# Editing a minibinder against a Pseudacidovorax 2'-5' RNA ligase

The target was a 2'-5' RNA ligase from Pseudacidovorax.

Target sequence: MTDLRPPVLYVFLMPGPAVQKALDGHRARWYWSQPAKRPKAHRLHLTMAVLGPQPDTAIADIRQALAAVDGPALHLRLGGARVWTHNGVAVLLAEGDPALVRLHADIAQVLGRWVPQPPPWTPHVTLAHRAWEAAAPQGEVIDWAVDEFLLVRSWLPPHPVHHEVLARYPLRGESATPPNL

Starting binder sequence: MDDDDDDDDYILTIKLHRRKGKPWISVLLDDELIFYVYEENLTPSQKSFIEKADEEYPEFVKFIYVEDQ

In silico complex, binder last:
């Protein structure tokens, strides 16, 4: 048995293949300097929650807590391409959708037993790390229809990086009134 | 077109925040947050994660003191 770094849990929105292709096309229009590092397209995502390491015995309860979250399908616009000067991360921002902000708050609330101090959050898709001197194209917007959020277990270096989907939660377009029966 | 693979050179960063107020820890993978926690609230899973990181290859793990000026 290896004594490797334990996996961590996230809640993600993950683009499907068409949006992944659009994100790759967008990234091809950037100027990338060394030592910029771009995640593979199938690992691109928008992080809704970071749970860190959790015991395996908590996963069932986390899955159940997240099942209580309900909300409309989202229509995200990814834009405002930039490099954040504080950490060198190249991003697209997902702003202007109040349903996204409400979903984030609802997820944070049901996860309170495991994440009692949720961090500050600016919704974004990370395009690259170590991108201090990269230059973003101007004025591009990628539309992204989101109909689910995911509970994900991420295996980190020194493991080969990969994301294991533990649960999927649909997003619907109707206001939820709890049924009496 | 360059396809920069991120599999081999991720850096795990553990920042120890000892400013005024309660001490806290932030843990980042390639400068993106994985979790943060006040030291007084560390769970056994979070402690294990940090302890195992301290035992891992030093070229993949950084510990940073964050102090007030």
């Amino acid at each position: 048995m290896t004594d490797l770094r334990p996996p961590v849990l996230y809640v993600f929105l993950m683009p499907g293949p068409a949006v992944q292709k659009a994100l790759d096309g967008h990234r091809a229009r950037w100027y990338w300097s060394q030592p910029a590092k771009r995640p593979k397209a199938h690992r691109l995502h928008l992080t809704m929650a970071v749970l860190g390491p959790q015991p395996d015995t908590a996963i069932a309860d986390i899955r159940q807590a997240l099942a209580a979250v309900d909300g409309p399908a989202l229509h995200l616009r990814l834009g405002g391409a930039r490099v954040w000067t504080h950490n060198g991360v190249a991003v697209l921002l997902a702003e202007g959708d109040p349903a996204l902000v409400r979903l984030h708050a609802d997820i944070a609330q049901v996860l309170g037993r495991w994440v009692p101090q949720p961090p500050p959050w600016t919704p974004h898709v990370t395009l690259a790390h170590r991108a201090w001197e990269a230059a973003a194209p101007q004025g591009e917007v990628i539309d992204w229809a989101v109909d689910e959020f995911l509970l994900v277990r991420s295996w980190l270096p020194p493991h080969p990086v990969h994301h294991e989907v533990l649960a999927r939660y649909p997003l619907r377009g109707e206001s939820a009134t709890p049924p009496n029966l | 077109m360059d396809d920069d693979d991120d599999d081999d050179d991720y850096i795990l960063t553990i920042k120890l925040h000892r400013r005024k107020g309660k001490p806290w820890i932030s843990v980042l993978l390639d400068d993106e947050l994985i979790f943060y926690v006040y030291e007084e609230n560390l769970t056994p899973s979070q402690k294990s994660f940090i302890e195992k990181a301290d035992e891992e290859y030093p070229e993949f793990v950084k510990f940073i003191y964050v102090e007030d000026q």

All structures were computer models, and each effect on binding was predicted from them rather than measured.

## Round 1: Leu29 to Arg and Phe35 to Leu

Editing Leu29 to Arg and Phe35 to Leu made predicted affinity far lower. In the binder's second strand, Arg29 still lay against target Leu156 and also reached Val161, but brought a charge to these nonpolar residues. In the third strand, Phe35 had rested on target Gly52 and Pro53, which the smaller leucine only grazed. Either the added charge or the lost ring could have been responsible. The starting design remained the parent, the best design so far and the basis for further edits.

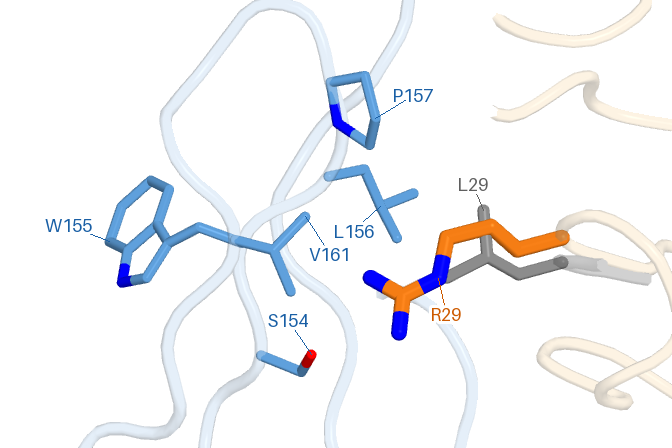
Leu29 to Arg near target Leu156, Pro157 and Val161, with the old side chain gray, the new one orange and target residues blue. Only one of the repeated predictions is pictured each time, with dashes for its possible hydrogen bonds; a bond that most other predictions lack is treated as absent in the text.

## Round 2: Asp2 to Glu and Phe60 to Tyr

Predicted affinity was essentially unchanged by Asp2 to Glu with Phe60 to Tyr, and neither was kept. Both binder positions lay in loops. Asp2 had only brushed target Arg38, and Glu2, Phe60 and Tyr60 had no consistent partner on the target, which probably explained why these conservative edits mattered little.

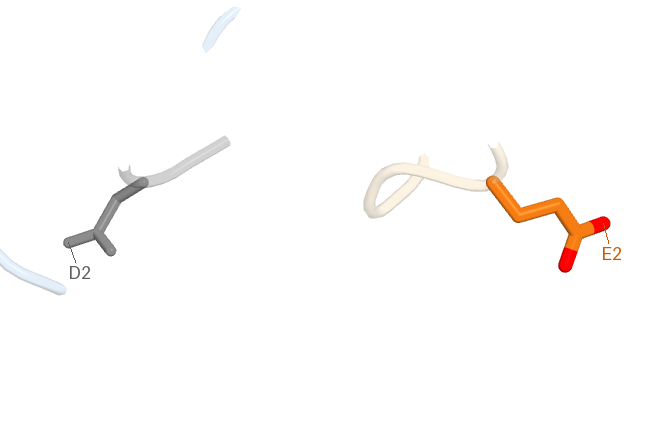
Asp2 to Glu, with the old binder overlaid on the new pose and no target residue near enough to draw.

## Round 3: Asp9 to Gln and Leu12 to Phe

Asp9 to Gln with Leu12 to Phe gave much lower predicted affinity and was discarded. Asp9, in the binder's acidic opening loop, had held target Arg130 through a salt bridge and a backbone hydrogen bond, while Leu12 in the first strand lay against target Arg5. The variant could not be placed reliably, so the effects of lost charge and added bulk could not be separated.

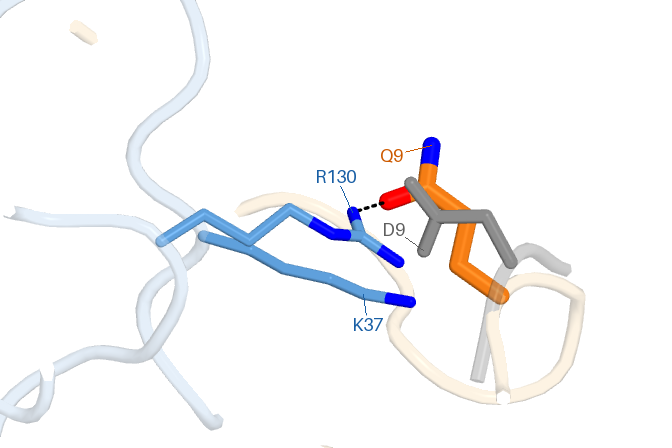
Asp9 to Gln beside target Lys37 and Arg130.

## Round 4: Asp7 to Glu and Leu12 to His

With Asp7 to Glu and Leu12 to His, predicted affinity stayed about level, and the parent was retained. Binder Asp7 had formed a salt bridge with target Arg43, whereas the longer glutamate only skimmed Lys40 and Arg43. His12 met target Pro157 in place of Arg5, while binder Ile14 picked up Arg5 and binder Ile11 made a backbone hydrogen bond to Arg130. These new contacts may have offset the lost ones.

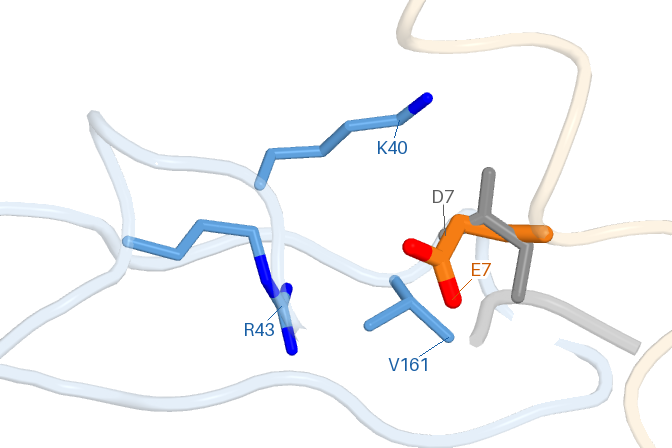
Asp7 to Glu near target Lys40, Arg43 and Val161.

## Round 5: Lys52 to Leu

Lys52 to Leu made no appreciable difference to predicted affinity and was not adopted. The binder's first helix gave up its salt bridge to target Asp3, and the leucine made only glancing contact with target Leu4 and Arg5. The bridge may have been worth little, as is common for exposed ion pairs, or a new contact between binder Phe49 and target Leu156 may have helped compensate.

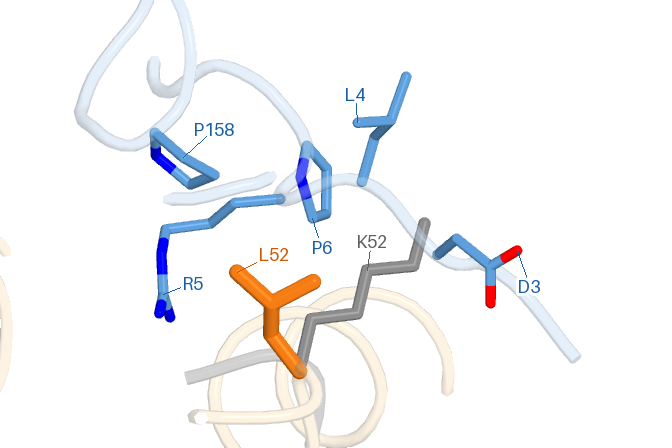
Lys52 to Leu beside target Asp3, Leu4, Arg5 and Pro6.

## Round 6: Asp5 to Asn and Glu32 to His

Predicted affinity was far lower after Asp5 to Asn and Glu32 to His, so both were dropped. The binder's loop residue Asp5 had lightly touched target Lys37, Lys40 and Arg43. Glu32, in its third strand, had hydrogen-bonded to target His124, Thr126 and His129. A rigid imidazole may have fitted poorly there, or losing negative charge near a basic surface may have hurt. No dependable pose emerged to distinguish these explanations.

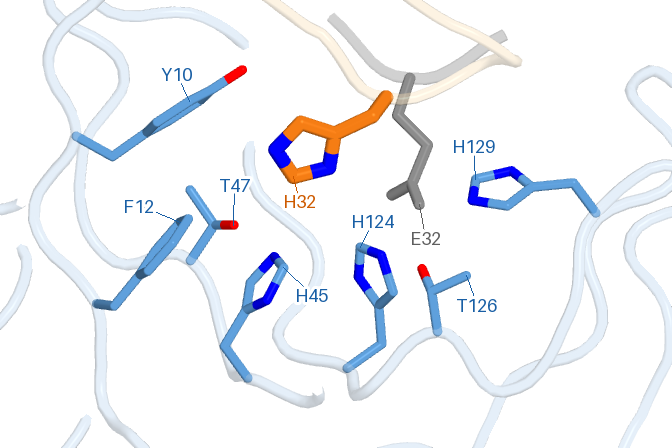
Glu32 to His among target Tyr10, His124, Thr126 and His129.

## Round 7: Phe49 to Tyr

Phe49 to Tyr yielded higher predicted affinity, and this variant became the parent. The phenylalanine in the binder's first helix had sat against target Arg5, Pro6, Val8 and Pro53. Tyrosine preserved all of this packing and added a hydrogen bond to Arg5, while binder Lys52 also settled against that arginine. A ring with a polar tip plausibly suited a nonpolar patch with a charged rim.

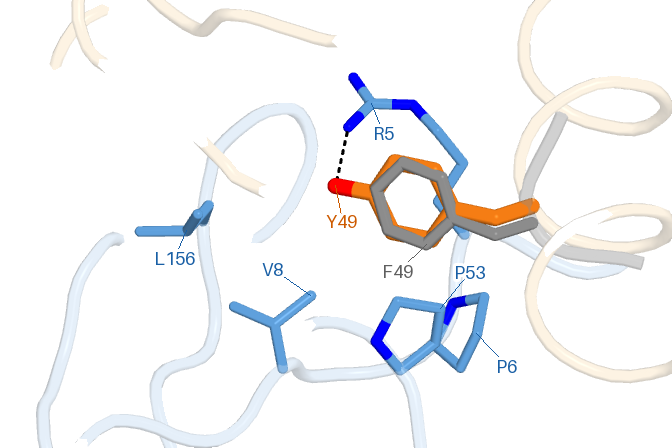
Phe49 to Tyr amid target Arg5, Pro6, Val8, Pro53 and Leu156.

## Round 8: Tyr49 to Lys

Tyr49 to Lys left predicted affinity far lower, and the tyrosine stayed. The variant had no trustworthy pose, but lysine lacked the flat face that both aromatic residues had presented to target Pro6, Val8 and Pro53. It would also have placed a positive charge near target Arg5.

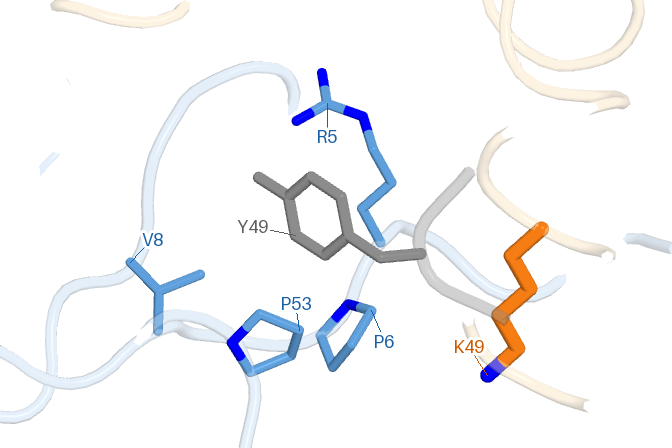
Tyr49 to Lys, overlaid on the earlier design's pose, with target Arg5, Pro6, Val8 and Pro53.

## Round 9: Glu32 to Met and Ile34 to Val

Together, Glu32 to Met and Ile34 to Val gave higher predicted affinity, and both passed into the new parent. In the binder's third strand, Met32 gave up the glutamate's hydrogen bond to target Thr126 but still leaned on His129. Val34 lost touch with target Leu156, while keeping the packing on Val8 and the backbone pairing with Gly52. Nearby, binder Asp31 gained a hydrogen bond to His129, and Asp8 replaced Asp9 in a salt bridge with target Arg130.

Methionine may have been easier than a carboxylate to shield from water, and valine is well suited to strands, but neither edit was tested alone. The result did suggest that position 32 needed no acid, making lost charge there a less likely explanation for round 6.

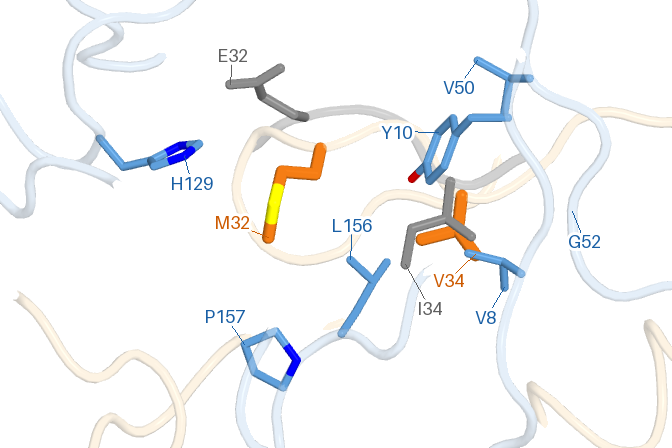
Ile34 to Val and Glu32 to Met, with target Val8, Tyr10, Gly52, His129 and Leu156.

## Round 10: Glu56 to Leu

Much lower predicted affinity followed Glu56 to Leu, which was set aside. In this parent, Glu56 of the binder's first helix only grazed target Asp3 and Leu4. Leucine packed against Leu4, but elsewhere binder Asp8 lost its salt bridge to target Arg130 and binder Tyr36 lost its hydrogen bond to the backbone of target Pro116. The local gain may therefore have come at the expense of the wider fit.

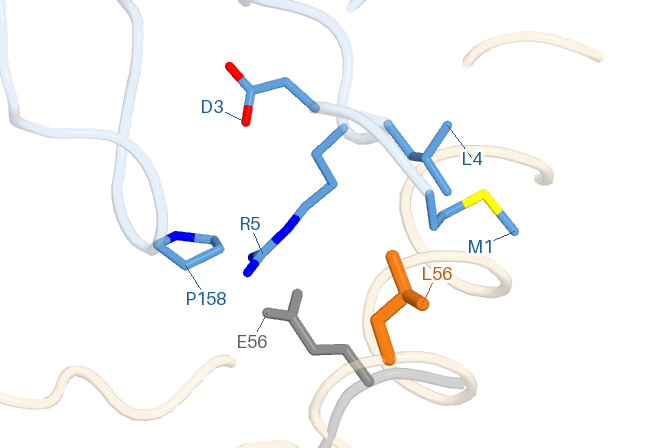
Glu56 to Leu near target Asp3, Leu4, Arg5 and Pro158.

## Round 11: Glu56 to Asp

For Glu56 to Asp, predicted affinity was far lower, and the parent stood. The shorter side chain put its carboxylate close to the like charge of target Asp3, and binder Ala53 lost contact with target Arg5. Aspartate is also less favorable in helices. Taken with the leucine result, this suggested that position 56 benefited from both glutamate's length and its charge.

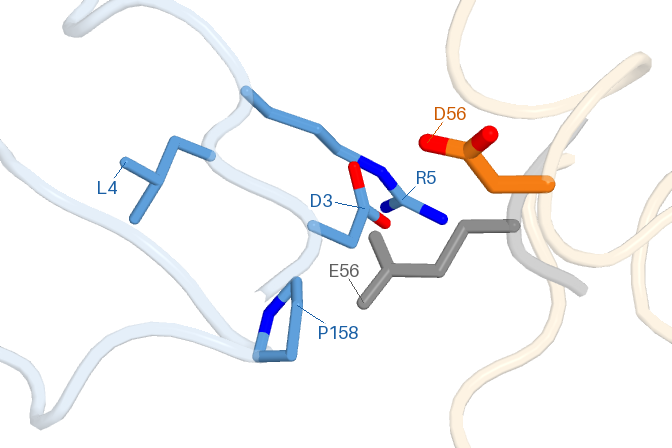
Glu56 to Asp alongside target Asp3, Leu4, Arg5 and Pro158.

## Round 12: Ala53 to Ser and Ile64 to Glu

Ala53 to Ser and Ile64 to Glu resulted in lower predicted affinity and were not carried forward. In the binder's first helix, serine exchanged alanine's packing on target Arg5 for a hydrogen bond, while binder Tyr36 and Tyr38 came away from target Pro116. Position 64, in the fourth strand, had no stable target contact before or after, so any effect there was presumably indirect, perhaps through the binder's fold.

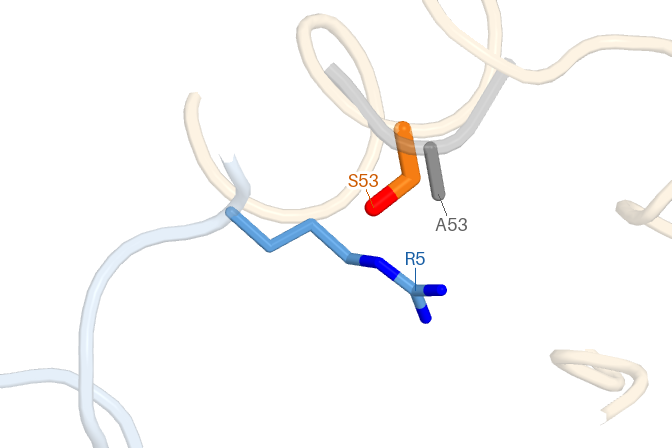
Ala53 to Ser next to target Arg5.

## Round 13: Ala53 to Ser and Glu56 to Asp

Combining Ala53 to Ser with Glu56 to Asp produced lower predicted affinity than the parent's, and the pair was rejected. Ser53 scarcely reached target Arg5, Asp56 only brushed target Thr2 and Asp3, and binder Tyr36 and Tyr38 again left target Pro116. The drop was smaller than with Asp56 alone, possibly because the close approach of like charges was absent.

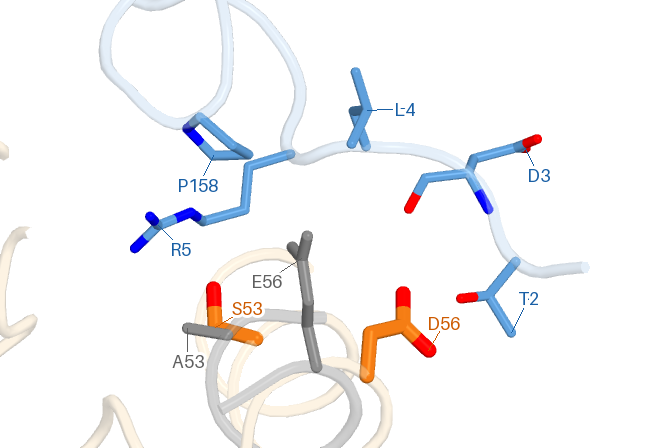
Glu56 to Asp and Ala53 to Ser, with target Thr2, Asp3, Leu4 and Arg5.

## Round 14: Tyr38 to Gln

Predicted affinity was lower with Tyr38 to Gln, so the tyrosine was retained. Its ring, in the binder's third strand, had rested on target Pro116. Glutamine hydrogen-bonded to target Gln117 instead, and binder Tyr36 lost its bond to the Pro116 backbone. Aromatic faces pack well on proline, and the polar contact apparently did not make up the difference.

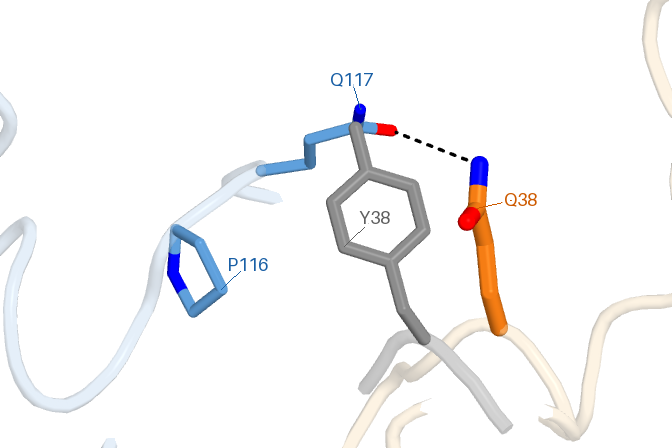
Tyr38 to Gln beside target Pro116 and Gln117.

## Round 15: Val37 to Ile

Val37 to Ile led to far lower predicted affinity and was not kept. This residue in the binder's third strand was marginal to the interface, skimming target Pro116 as valine and Gln117 as isoleucine. Farther away, binder Asp31 lost its hold on target His129. The extra bulk may have shifted the strand, but the local contacts did not explain so large a drop.

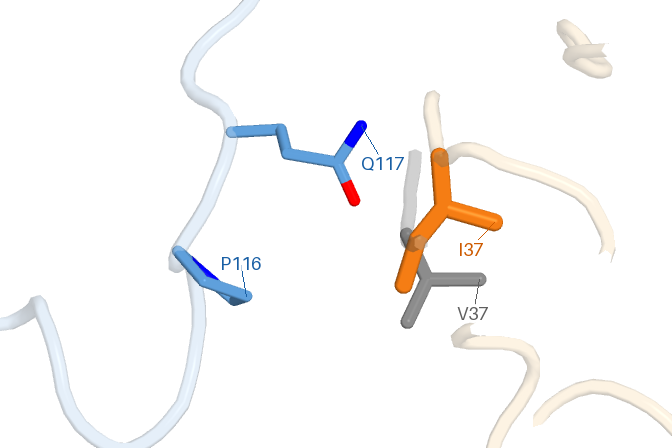
Val37 to Ile near target Pro116 and Gln117.

## The final design and the target's preferences

The best design came from round 9 and carried Phe49 to Tyr, Glu32 to Met and Ile34 to Val. Its interface was modelled with confidence, and its predicted affinity was far higher than the starting design's.

Final binder sequence: MDDDDDDDDYILTIKLHRRKGKPWISVLLDDMLVFYVYEENLTPSQKSYIEKADEEYPEFVKFIYVEDQ

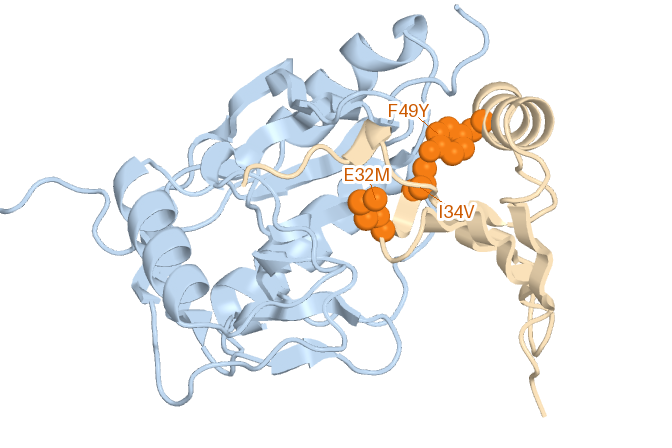
The final complex, with the target pale blue, the binder pale orange and side chains that differ from the start shown as orange spheres.

The predictions favored an interface built on the binder's third strand. Met32 lay on target His129, Leu33 and Val34 made backbone hydrogen bonds to target Tyr10 and Gly52, and the rings of Phe35, Tyr36 and Tyr38 covered target Pro53 and the stretch from Pro116 to Pro119. In the helix, they favored an aromatic residue at position 49, preferably tyrosine, against target Arg5, Pro6, Val8 and Pro53, although its hydrogen bond to Arg5 did not persist in the final model. Alanine at 53 and glutamate at 56 were best retained. Acidic binder loops complemented the basic and polar surface, with Asp8 and Asp30 pairing with target Arg130 and Asp31 bonding to His129.

The predictions argued against lysine at binder position 49, glutamine at 38, isoleucine at 37, and leucine or aspartate at 56. Arg29, Leu35, Gln9, Phe12, Asn5, His32, Ser53 and Glu64 warranted caution, though each was tried only in a pair. Overall, the models favored rings against the target's prolines and acids near its basic residues, and an added hydrogen bond was no dependable substitute for lost packing.